Side-chain replacements in an antibody Fv modelled against an Imm8 family immunity protein

The target is an Imm8 family immunity protein from Gammaproteobacteria, or possibly one domain of it. The site spans its N-terminal residues, the following strand, a short loop and one face of a helix.

Target sequence: MKKRLILKNLSSSQLIPLLEEWSPASNEDVYICLDMEIGFSGQGDGINLFYVTLATPESLRRYVVGPCLAKNRTILISEYSYQIVMNIILEILDDCTRETFEESCTVLQRYFSWEYEDYNM

Starting Fv: VH: EVQLVESGGGLVQPGGSLRLSCAASGFSVRYRIIHWVRQAPGKGLEWVGALYMKGETDYNSNLKSRFTISRDTSKNTVYLQMNSLRAEDTAVYYCAREDDINLFNALAYWGQGTLVTVSS VL: DIQMTQSPSSLSASVGDRVTITCRASESVYSYLSWYQQKPGKAPKLLIYNADNLASGVPSRFSGSGSGTDFTLTISSLQPEDFATYYCKQNYDDVATFGQGTKVEIK

The two are predicted to dock like this:
């Protein structure tokens, strides 16, 4: 079996309709948090939740006040469409795929917040 | 709307070659996994091969030496190159695509198929 | 390669019948199995993915079950539009394989 990270669900808790049915008022002004359930081929049904901010440049004008450090784990797109978002996510999953889910998850955390990422000793 | 349209089928002599096209619309072939599946007249489905995002391919063990899958992302088209054709290669050839979510090579979208006839 | 064997090869049934089709793999494919419906002259249509998940737009009378080597497609109450040929496909191995098909005919 090919080793692959698998997108099991893509949603946003900020939205009333399903993400795939949602249309923003302006495709050039979007700021939402994406929720992703990600698994691995050949593994059981262990599901891990990952998060990423999706933003357009215009939307950032509302959230940046004065100089600040750039926030990690943000997908920046010029215009919103569901297909653009899906293409980016699937490409990231493909690029982050390693021999095991544990190795893949380490690489994924460069792009996405993992629900357990800051767990300490 | 996701669509796949096969073309390039026809009559070909044994030992000949043929290239089939799978024109995609509603998505980019660069970001999806495309499969070829064939069906001989009156027979069942037979998986031919798959092309992955990074250009890797897997093939049916019996076809691997004669068939090659490739793509041209600028034309949003996937190809099946078939060489050294034999009578048993006579079939309808389909291209198919996996869905985006909850997939392990399940084929959610299919084209209409194109007929290849290998006959003297 | 992993062989997929369907049973029966064909069956006759009446509208309203419960229909069961089985698929057996020559080695474990875990839950990486899909089911397809095909009507004459048409491309196949995905019914079930990952052994037991219903594909979008597929009526709830279809269901799948099983894991490992033994899988079942069930139609709880056969409808006139369900007369077709059904195929299983394993998605586990790098070389995918289909079952030989099961033709469901009107009695």
């Amino acid at each position: 079996m090919k080793k692959r990270l698998i997108l099991k669900n893509l949603s946003s808790s900020q939205l009333i309709p399903l993400l795939e049915e949602w249309s923003p008022a302006s495709n050039e002004d979007v700021y939402i948090c994406l929720d992703m359930e990600i698994g691995f081929s050949g593994q059981g049904d262990g599901i891990n939740l990952f998060y990423v901010t999706l933003a357009t440049p215009e939307s950032l004008r509302r959230y940046v006040v004065g100089p600040c450090l750039a926030k990690n784990r943000t997908i920046l797109i010029s215009e919103y469409s569901y297909q653009i978002v899906m293409n980016i996510i699937l490409e990231i999953l493909d690029d982050c795929t390693r021999e095991t889910f544990e190795e893949s998850c380490t690489v994924l955390q460069r792009y996405f917040s993992w629900e357990y990422e800051d767990y300490n000793m | 709307e996701v669509q796949l349209v096969e073309s390039g089928g026809g009559l070909v002599q044994p030992g000949g070659s043929l290239r089939l096209s799978c024109a995609a619309s509603g998505f980019s072939v660069r970001y999806r996994i495309i499969h070829w599946v064939r069906q001989a007249p009156g027979k069942g489905l037979e998986w031919v091969g798959a092309l992955y995002m990074k250009g890797e391919t897997d093939y049916n063990s019996n076809l691997k030496s004669r068939f090659t899958i490739s793509r041209d992302t600028s034309k949003n088209t996937v190809y099946l190159q078939m060489n050294s054709l034999r009578a048993e290669d006579t079939a309808v050839y389909y291209c198919a695509r996996e869905d985006d979510i909850n997939l392990f090579n399940a084929l959610a979208y299919w084209g209409q198929g194109t007929l290849v006839t290998v006959s003297s | 390669d992993i062989q997929m064997t369907q049973s029966p090869s064909s069956l006759s049934a009446s509208v309203g019948d419960r229909v069961t089709i089985t698929c057996r793999a020559s080695e474990s494919v875990y839950s990486y199995l899909s089911w397809y419906q095909q009507k004459p002259g048409k491309a196949p249509k995905l019914l079930i993915y990952n052994a037991d998940n219903l594909a979008s737009g597929v009526p709830s009378r279809f269901s799948g079950s099983g894991s490992g080597t033994d899988f079942t497609l069930t139609i709880s109450s056969l409808q006139p539009e369900d007369f077709a040929t059904y195929y299983c496909k394993q998605n586990y191995d790098d070389v995918a394989t289909f079952g030989q098909g099961t033709k469901v005919e009107i009695k």

All structures are models, and any gain, loss or preservation of binding is computed rather than measured. Numbering runs sequentially along each chain. Binder residues are marked VH or VL, and unmarked residues belong to the target. Each mutant is built on, and compared with, the best design so far.

VH Met53→Leu ranks far worse than the starting design. The methionine, in CDR-H2, lies against Leu90 and Asp94 of the helix, whereas the mutant has no reliable binding mode. Both side chains are hydrophobic, so branched leucine may simply fit less well than a slender, flexible chain.

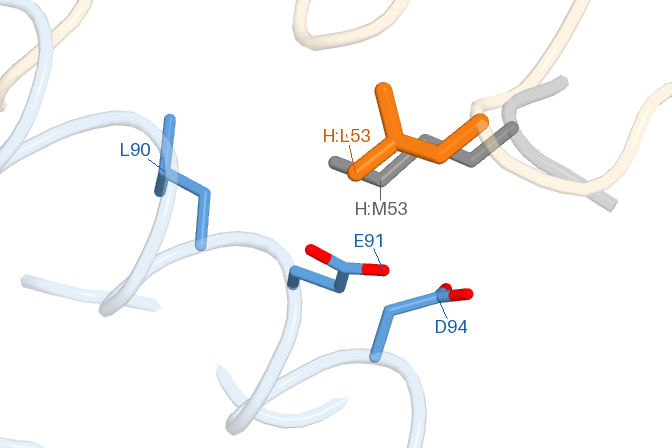
VH Met53→Leu near Leu90, Glu91 and Asp94, with the old side chain gray, the new one orange and target residues blue. Here and below, any dashes link polar atoms that lie close in one sampled model; the text counts only contacts that most of the models share.

VH Arg32→Gly scores far below the starting design. This CDR-H1 arginine hydrogen-bonds to Asn87 and rests on Leu90. Glycine has no side chain for either role, which probably explains why the Fv can no longer be placed with confidence.

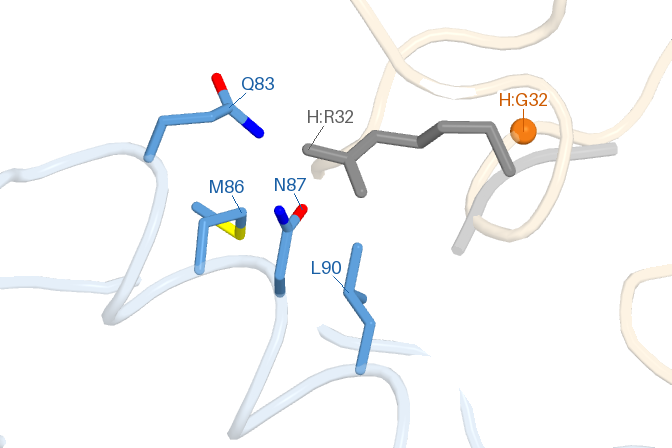
VH Arg32→Gly beside Gln83, Met86, Asn87 and Leu90.

VH Tyr52→Val + VH Asp58→Arg is predicted to destabilize the complex severely. Both original CDR-H2 residues engage Lys2, the tyrosine by packing and the aspartate through a salt bridge. The mutant, whose pose is uncertain, removes the ring and sets a positive charge near the lysine; either could be responsible.

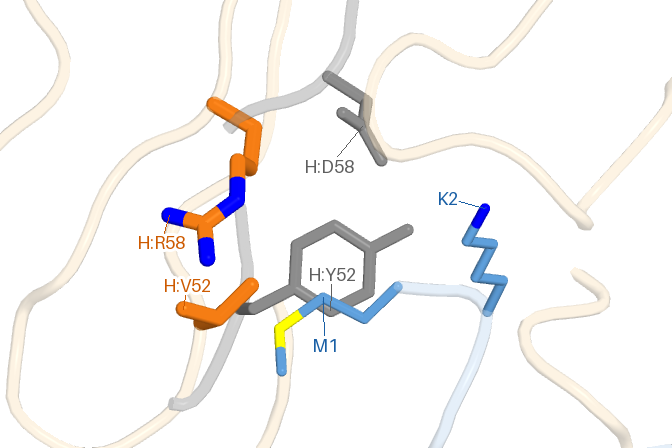
VH Tyr52→Val + VH Asp58→Arg with Met1 and Lys2.

VH Ser28→Asn leaves the ranking essentially unchanged and is not kept. The serine only grazes Gln83 and the asparagine finds no lasting partner, suggesting that this edge of CDR-H1 contributes little.

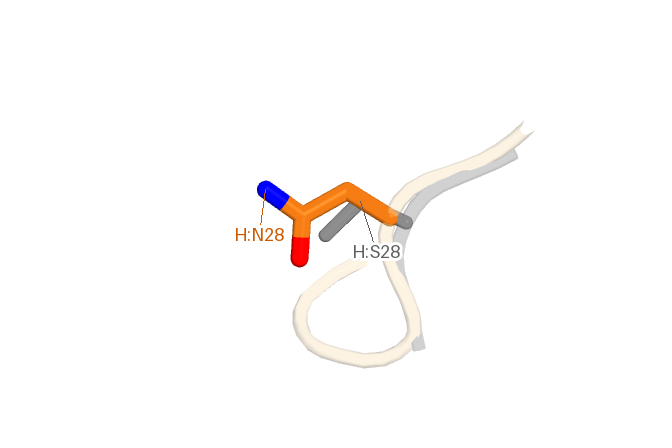
VH Ser28→Asn, with no target residue near enough to draw.

VH Ile33→Lys + VL Asp94→Tyr is computed to be highly unfavorable. The isoleucine lies against Arg4, and the CDR-L3 aspartate hydrogen-bonds to the backbone of Lys2. No dependable pose emerges for the mutant. Adding a positive charge and removing a negative one plausibly both clash with the basic N-terminus of the target.

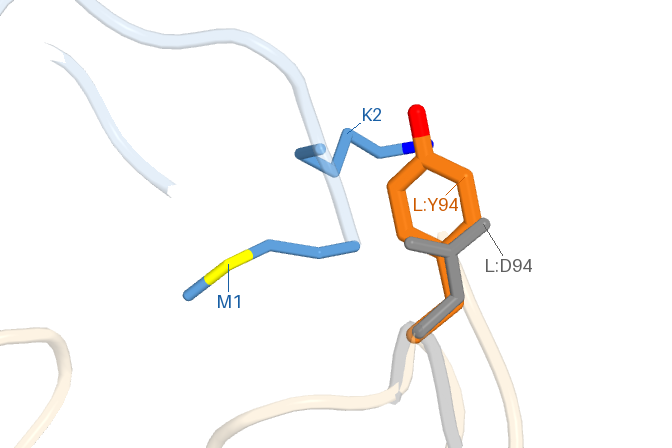
VL Asp94→Tyr, overlaid on the earlier pose, near Met1 and Lys2.

VH Glu56→Asp + VH Asn102→Val ranks much worse. The glutamate only brushes Lys2, while the CDR-H3 asparagine touches Lys8 and makes a backbone-to-backbone hydrogen bond with Leu7. Beta-branched valine might disfavor the loop shape needed for that bond, but the mutant cannot be positioned reliably and the two effects are not separable.

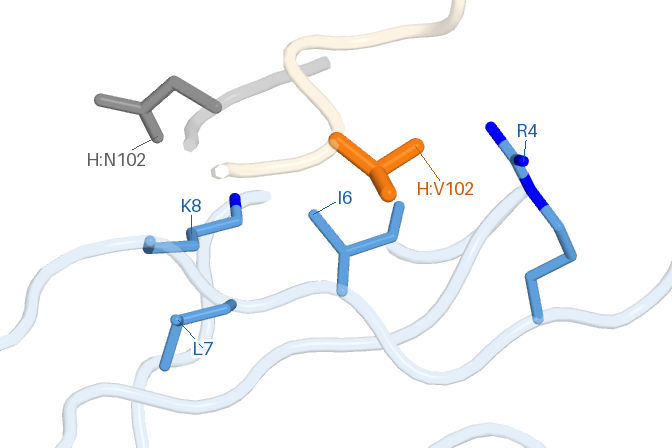
VH Asn102→Val, overlaid on the earlier pose, with Arg4, Ile6, Leu7 and Lys8.

VH Phe104→Gln + VL Tyr92→Asp scores above the starting design and becomes the best design so far. Glutamine keeps the phenylalanine's contact with Ile6, whereas aspartate gives up most of the tyrosine's contact with Met1. VL Asp93 gains a main-chain hydrogen bond with Met1, while VL Tyr32 loses its packing on Met1 and VL Asp94 its bond to Lys2. Added negative charge may suit the basic N-terminus, although neither replacement can be credited alone.

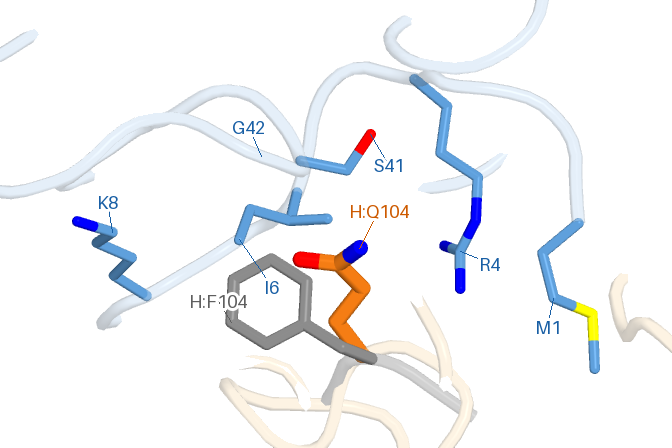
VH Phe104→Gln amid Met1, Arg4, Ile6, Lys8, Ser41 and Gly42.

VH Tyr52→Glu + VH Asp58→Tyr ranks worse than this new best design. VH Tyr52 both lies against Lys2 and hydrogen-bonds to its backbone; the glutamate contacts Met1 instead. The new VH Tyr58 packs against Lys2, which the aspartate only skims at this stage, and VH Ile101 picks up Asn9. These gains apparently do not make up for the lost hold on the Lys2 backbone.

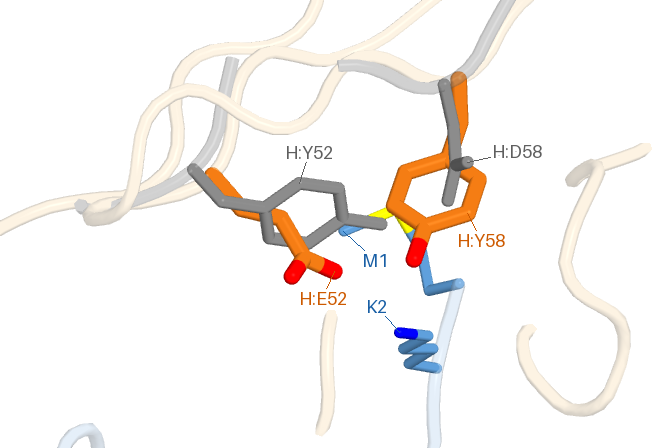
VH Tyr52→Glu + VH Asp58→Tyr beside Met1 and Lys2.

VH Tyr52→Glu + VH Met53→Leu scores far below the best design so far. The original pair holds Lys2 on one side and Leu90 and Asp94 on the other, and the mutant has no trustworthy pose. Leucine alone was very costly earlier, so it may account for much of this loss.

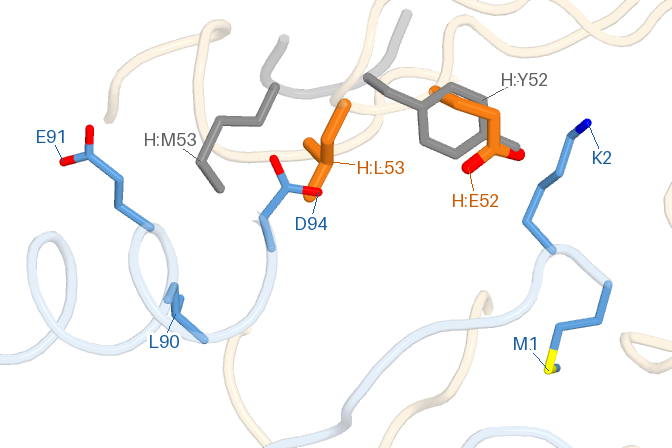
VH Tyr52→Glu + VH Met53→Leu with Met1, Lys2, Leu90, Glu91 and Asp94.

VH Tyr31→Phe is computed to be about neutral and is not carried forward. Either ring rests on Asn87 and Glu91, so the hydroxyl appears dispensable.

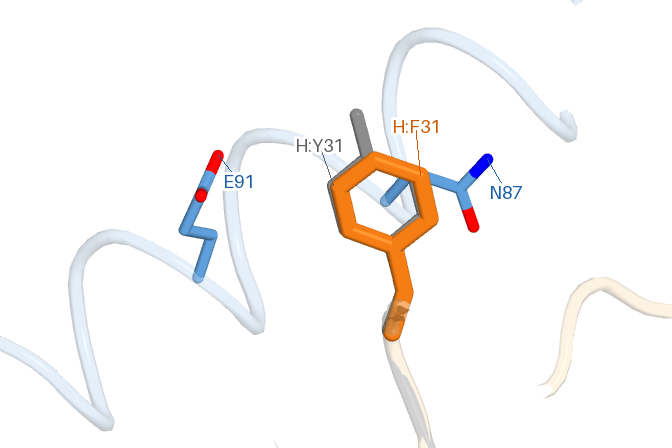
VH Tyr31→Phe against Asn87 and Glu91.

VH Leu103→Pro is predicted to stabilize the complex greatly, and it joins the two retained replacements in the best design so far. The leucine has no persistent target contact, whereas the proline sits against Ile6. Its ring also restricts the backbone, and may hold CDR-H3 in a shape that lets the neighboring VH Asn102 pair with the target strand.

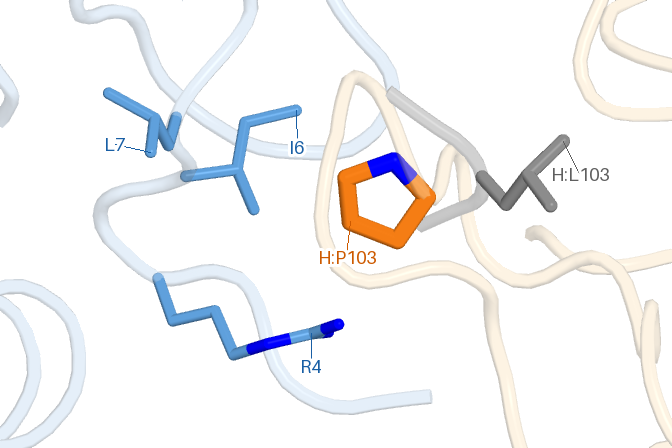
VH Leu103→Pro near Arg4, Ile6 and Leu7.

VH Asn105→Ser scores below the proline-containing design. Both residues touch Met1, but the shorter serine lacks the asparagine's hydrogen bond to Arg4. VH His35 also loses Met1, and VH Ile101 loses Met86. New main-chain bonds from VL Asn91 and VL Asp92 to Met1, and packing of VH Glu56 on Lys2, seem insufficient compensation.

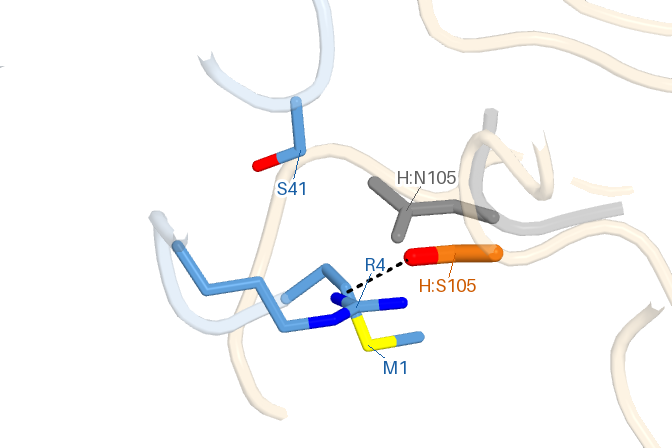
VH Asn105→Ser with Met1, Arg4 and Ser41.

VH Ile33→Val + VL Asn91→Asp is computed to be unfavorable. Valine, one carbon smaller, scarcely reaches Arg4, while VL position 91 stays in marginal contact with Met1. Hydrogen bonds from VH Arg32 to Gln83 and from VL Tyr32 to the Gly42 backbone disappear. Looser packing on Arg4 is a plausible cause, though the aspartate may contribute.

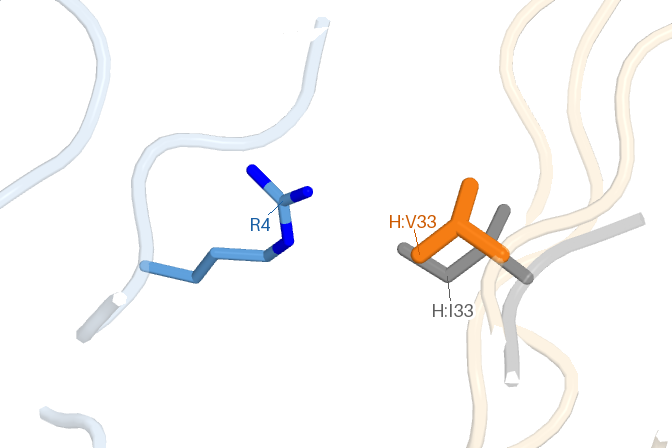
VH Ile33→Val beside Arg4.

VH Arg32→Tyr + VH Ile101→Phe ranks far worse. By now the arginine bonds to both Gln83 and Asn87 while lying on Leu90, and the isoleucine contacts Leu7 and Met86, between strand and helix. The mutant's placement is unresolved. Tyrosine probably cannot reproduce the arginine's bonds, and phenylalanine may be too bulky.

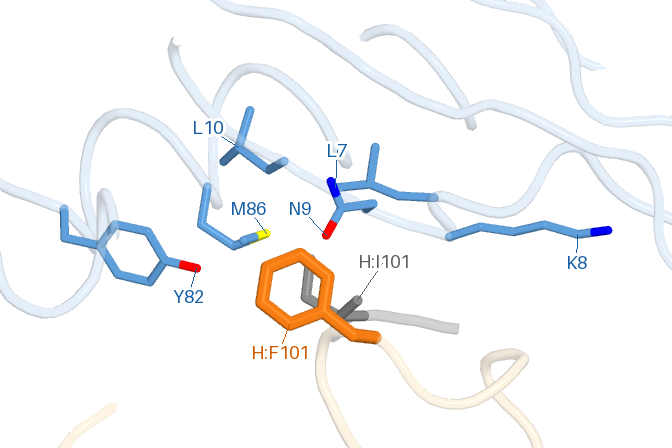
VH Ile101→Phe among Leu7, Lys8, Asn9, Leu10, Tyr82 and Met86.

VH Arg32→Asp is predicted to destabilize the complex strongly. The short aspartate keeps none of the arginine's contacts with Gln83, Asn87 and Leu90, although VH Asp100 gains contact with Leu90. As with glycine and tyrosine, the likely deficit is a long, flexible hydrogen-bond donor.

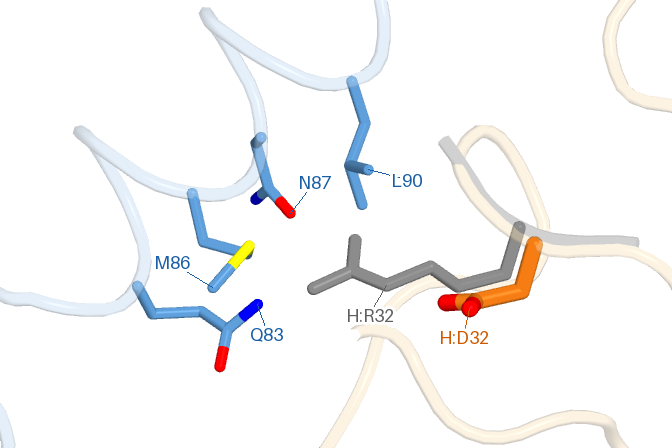
VH Arg32→Asp facing Gln83, Met86, Asn87 and Leu90.

The best design overall carries VH Leu103→Pro + VH Phe104→Gln + VL Tyr92→Asp. It ranks far better than the starting Fv, and its interface is predicted with confidence.

Final Fv: VH: EVQLVESGGGLVQPGGSLRLSCAASGFSVRYRIIHWVRQAPGKGLEWVGALYMKGETDYNSNLKSRFTISRDTSKNTVYLQMNSLRAEDTAVYYCAREDDINPQNALAYWGQGTLVTVSS VL: DIQMTQSPSSLSASVGDRVTITCRASESVYSYLSWYQQKPGKAPKLLIYNADNLASGVPSRFSGSGSGTDFTLTISSLQPEDFATYYCKQNDDDVATFGQGTKVEIK

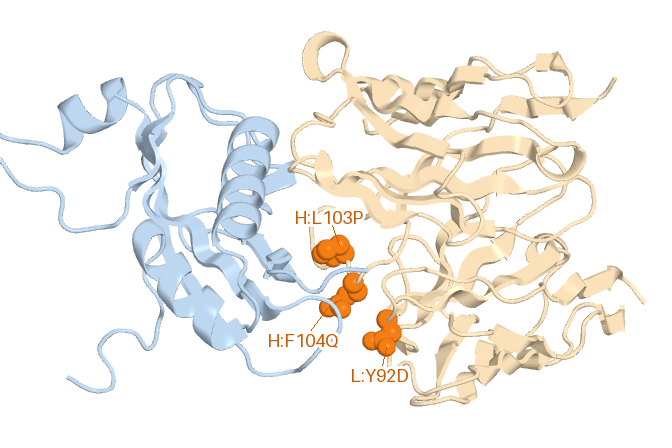
The final complex, with the target pale blue, the binder pale orange and the side chains that differ from the start as orange spheres.

Along the target helix, the predictions favor arginine at VH 32, methionine at VH 53 and an aromatic ring at VH 31, with VH Arg30 and VH Lys54 forming salt bridges to Glu91 and Asp95. At the strand, they favor proline at VH 103 against Ile6, beside VH Asn102 and VH Ile101, which contact Leu7. The basic N-terminus is best served in the models by packing from VH Ile33 and VH Tyr52, a hydrogen bond from VH Asn105, and acidic partners, VH Asp58 for Lys2 and VH Glu98 for Arg4. VH Gln104 and VL Asp92 are favored as a pair. The predictions argue against replacing VH Arg32, branching at VH 53 or shortening VH 105 and, on the weaker evidence of double mutants, against removing the VH 52 ring or placing positive charge near Lys2 and Arg4.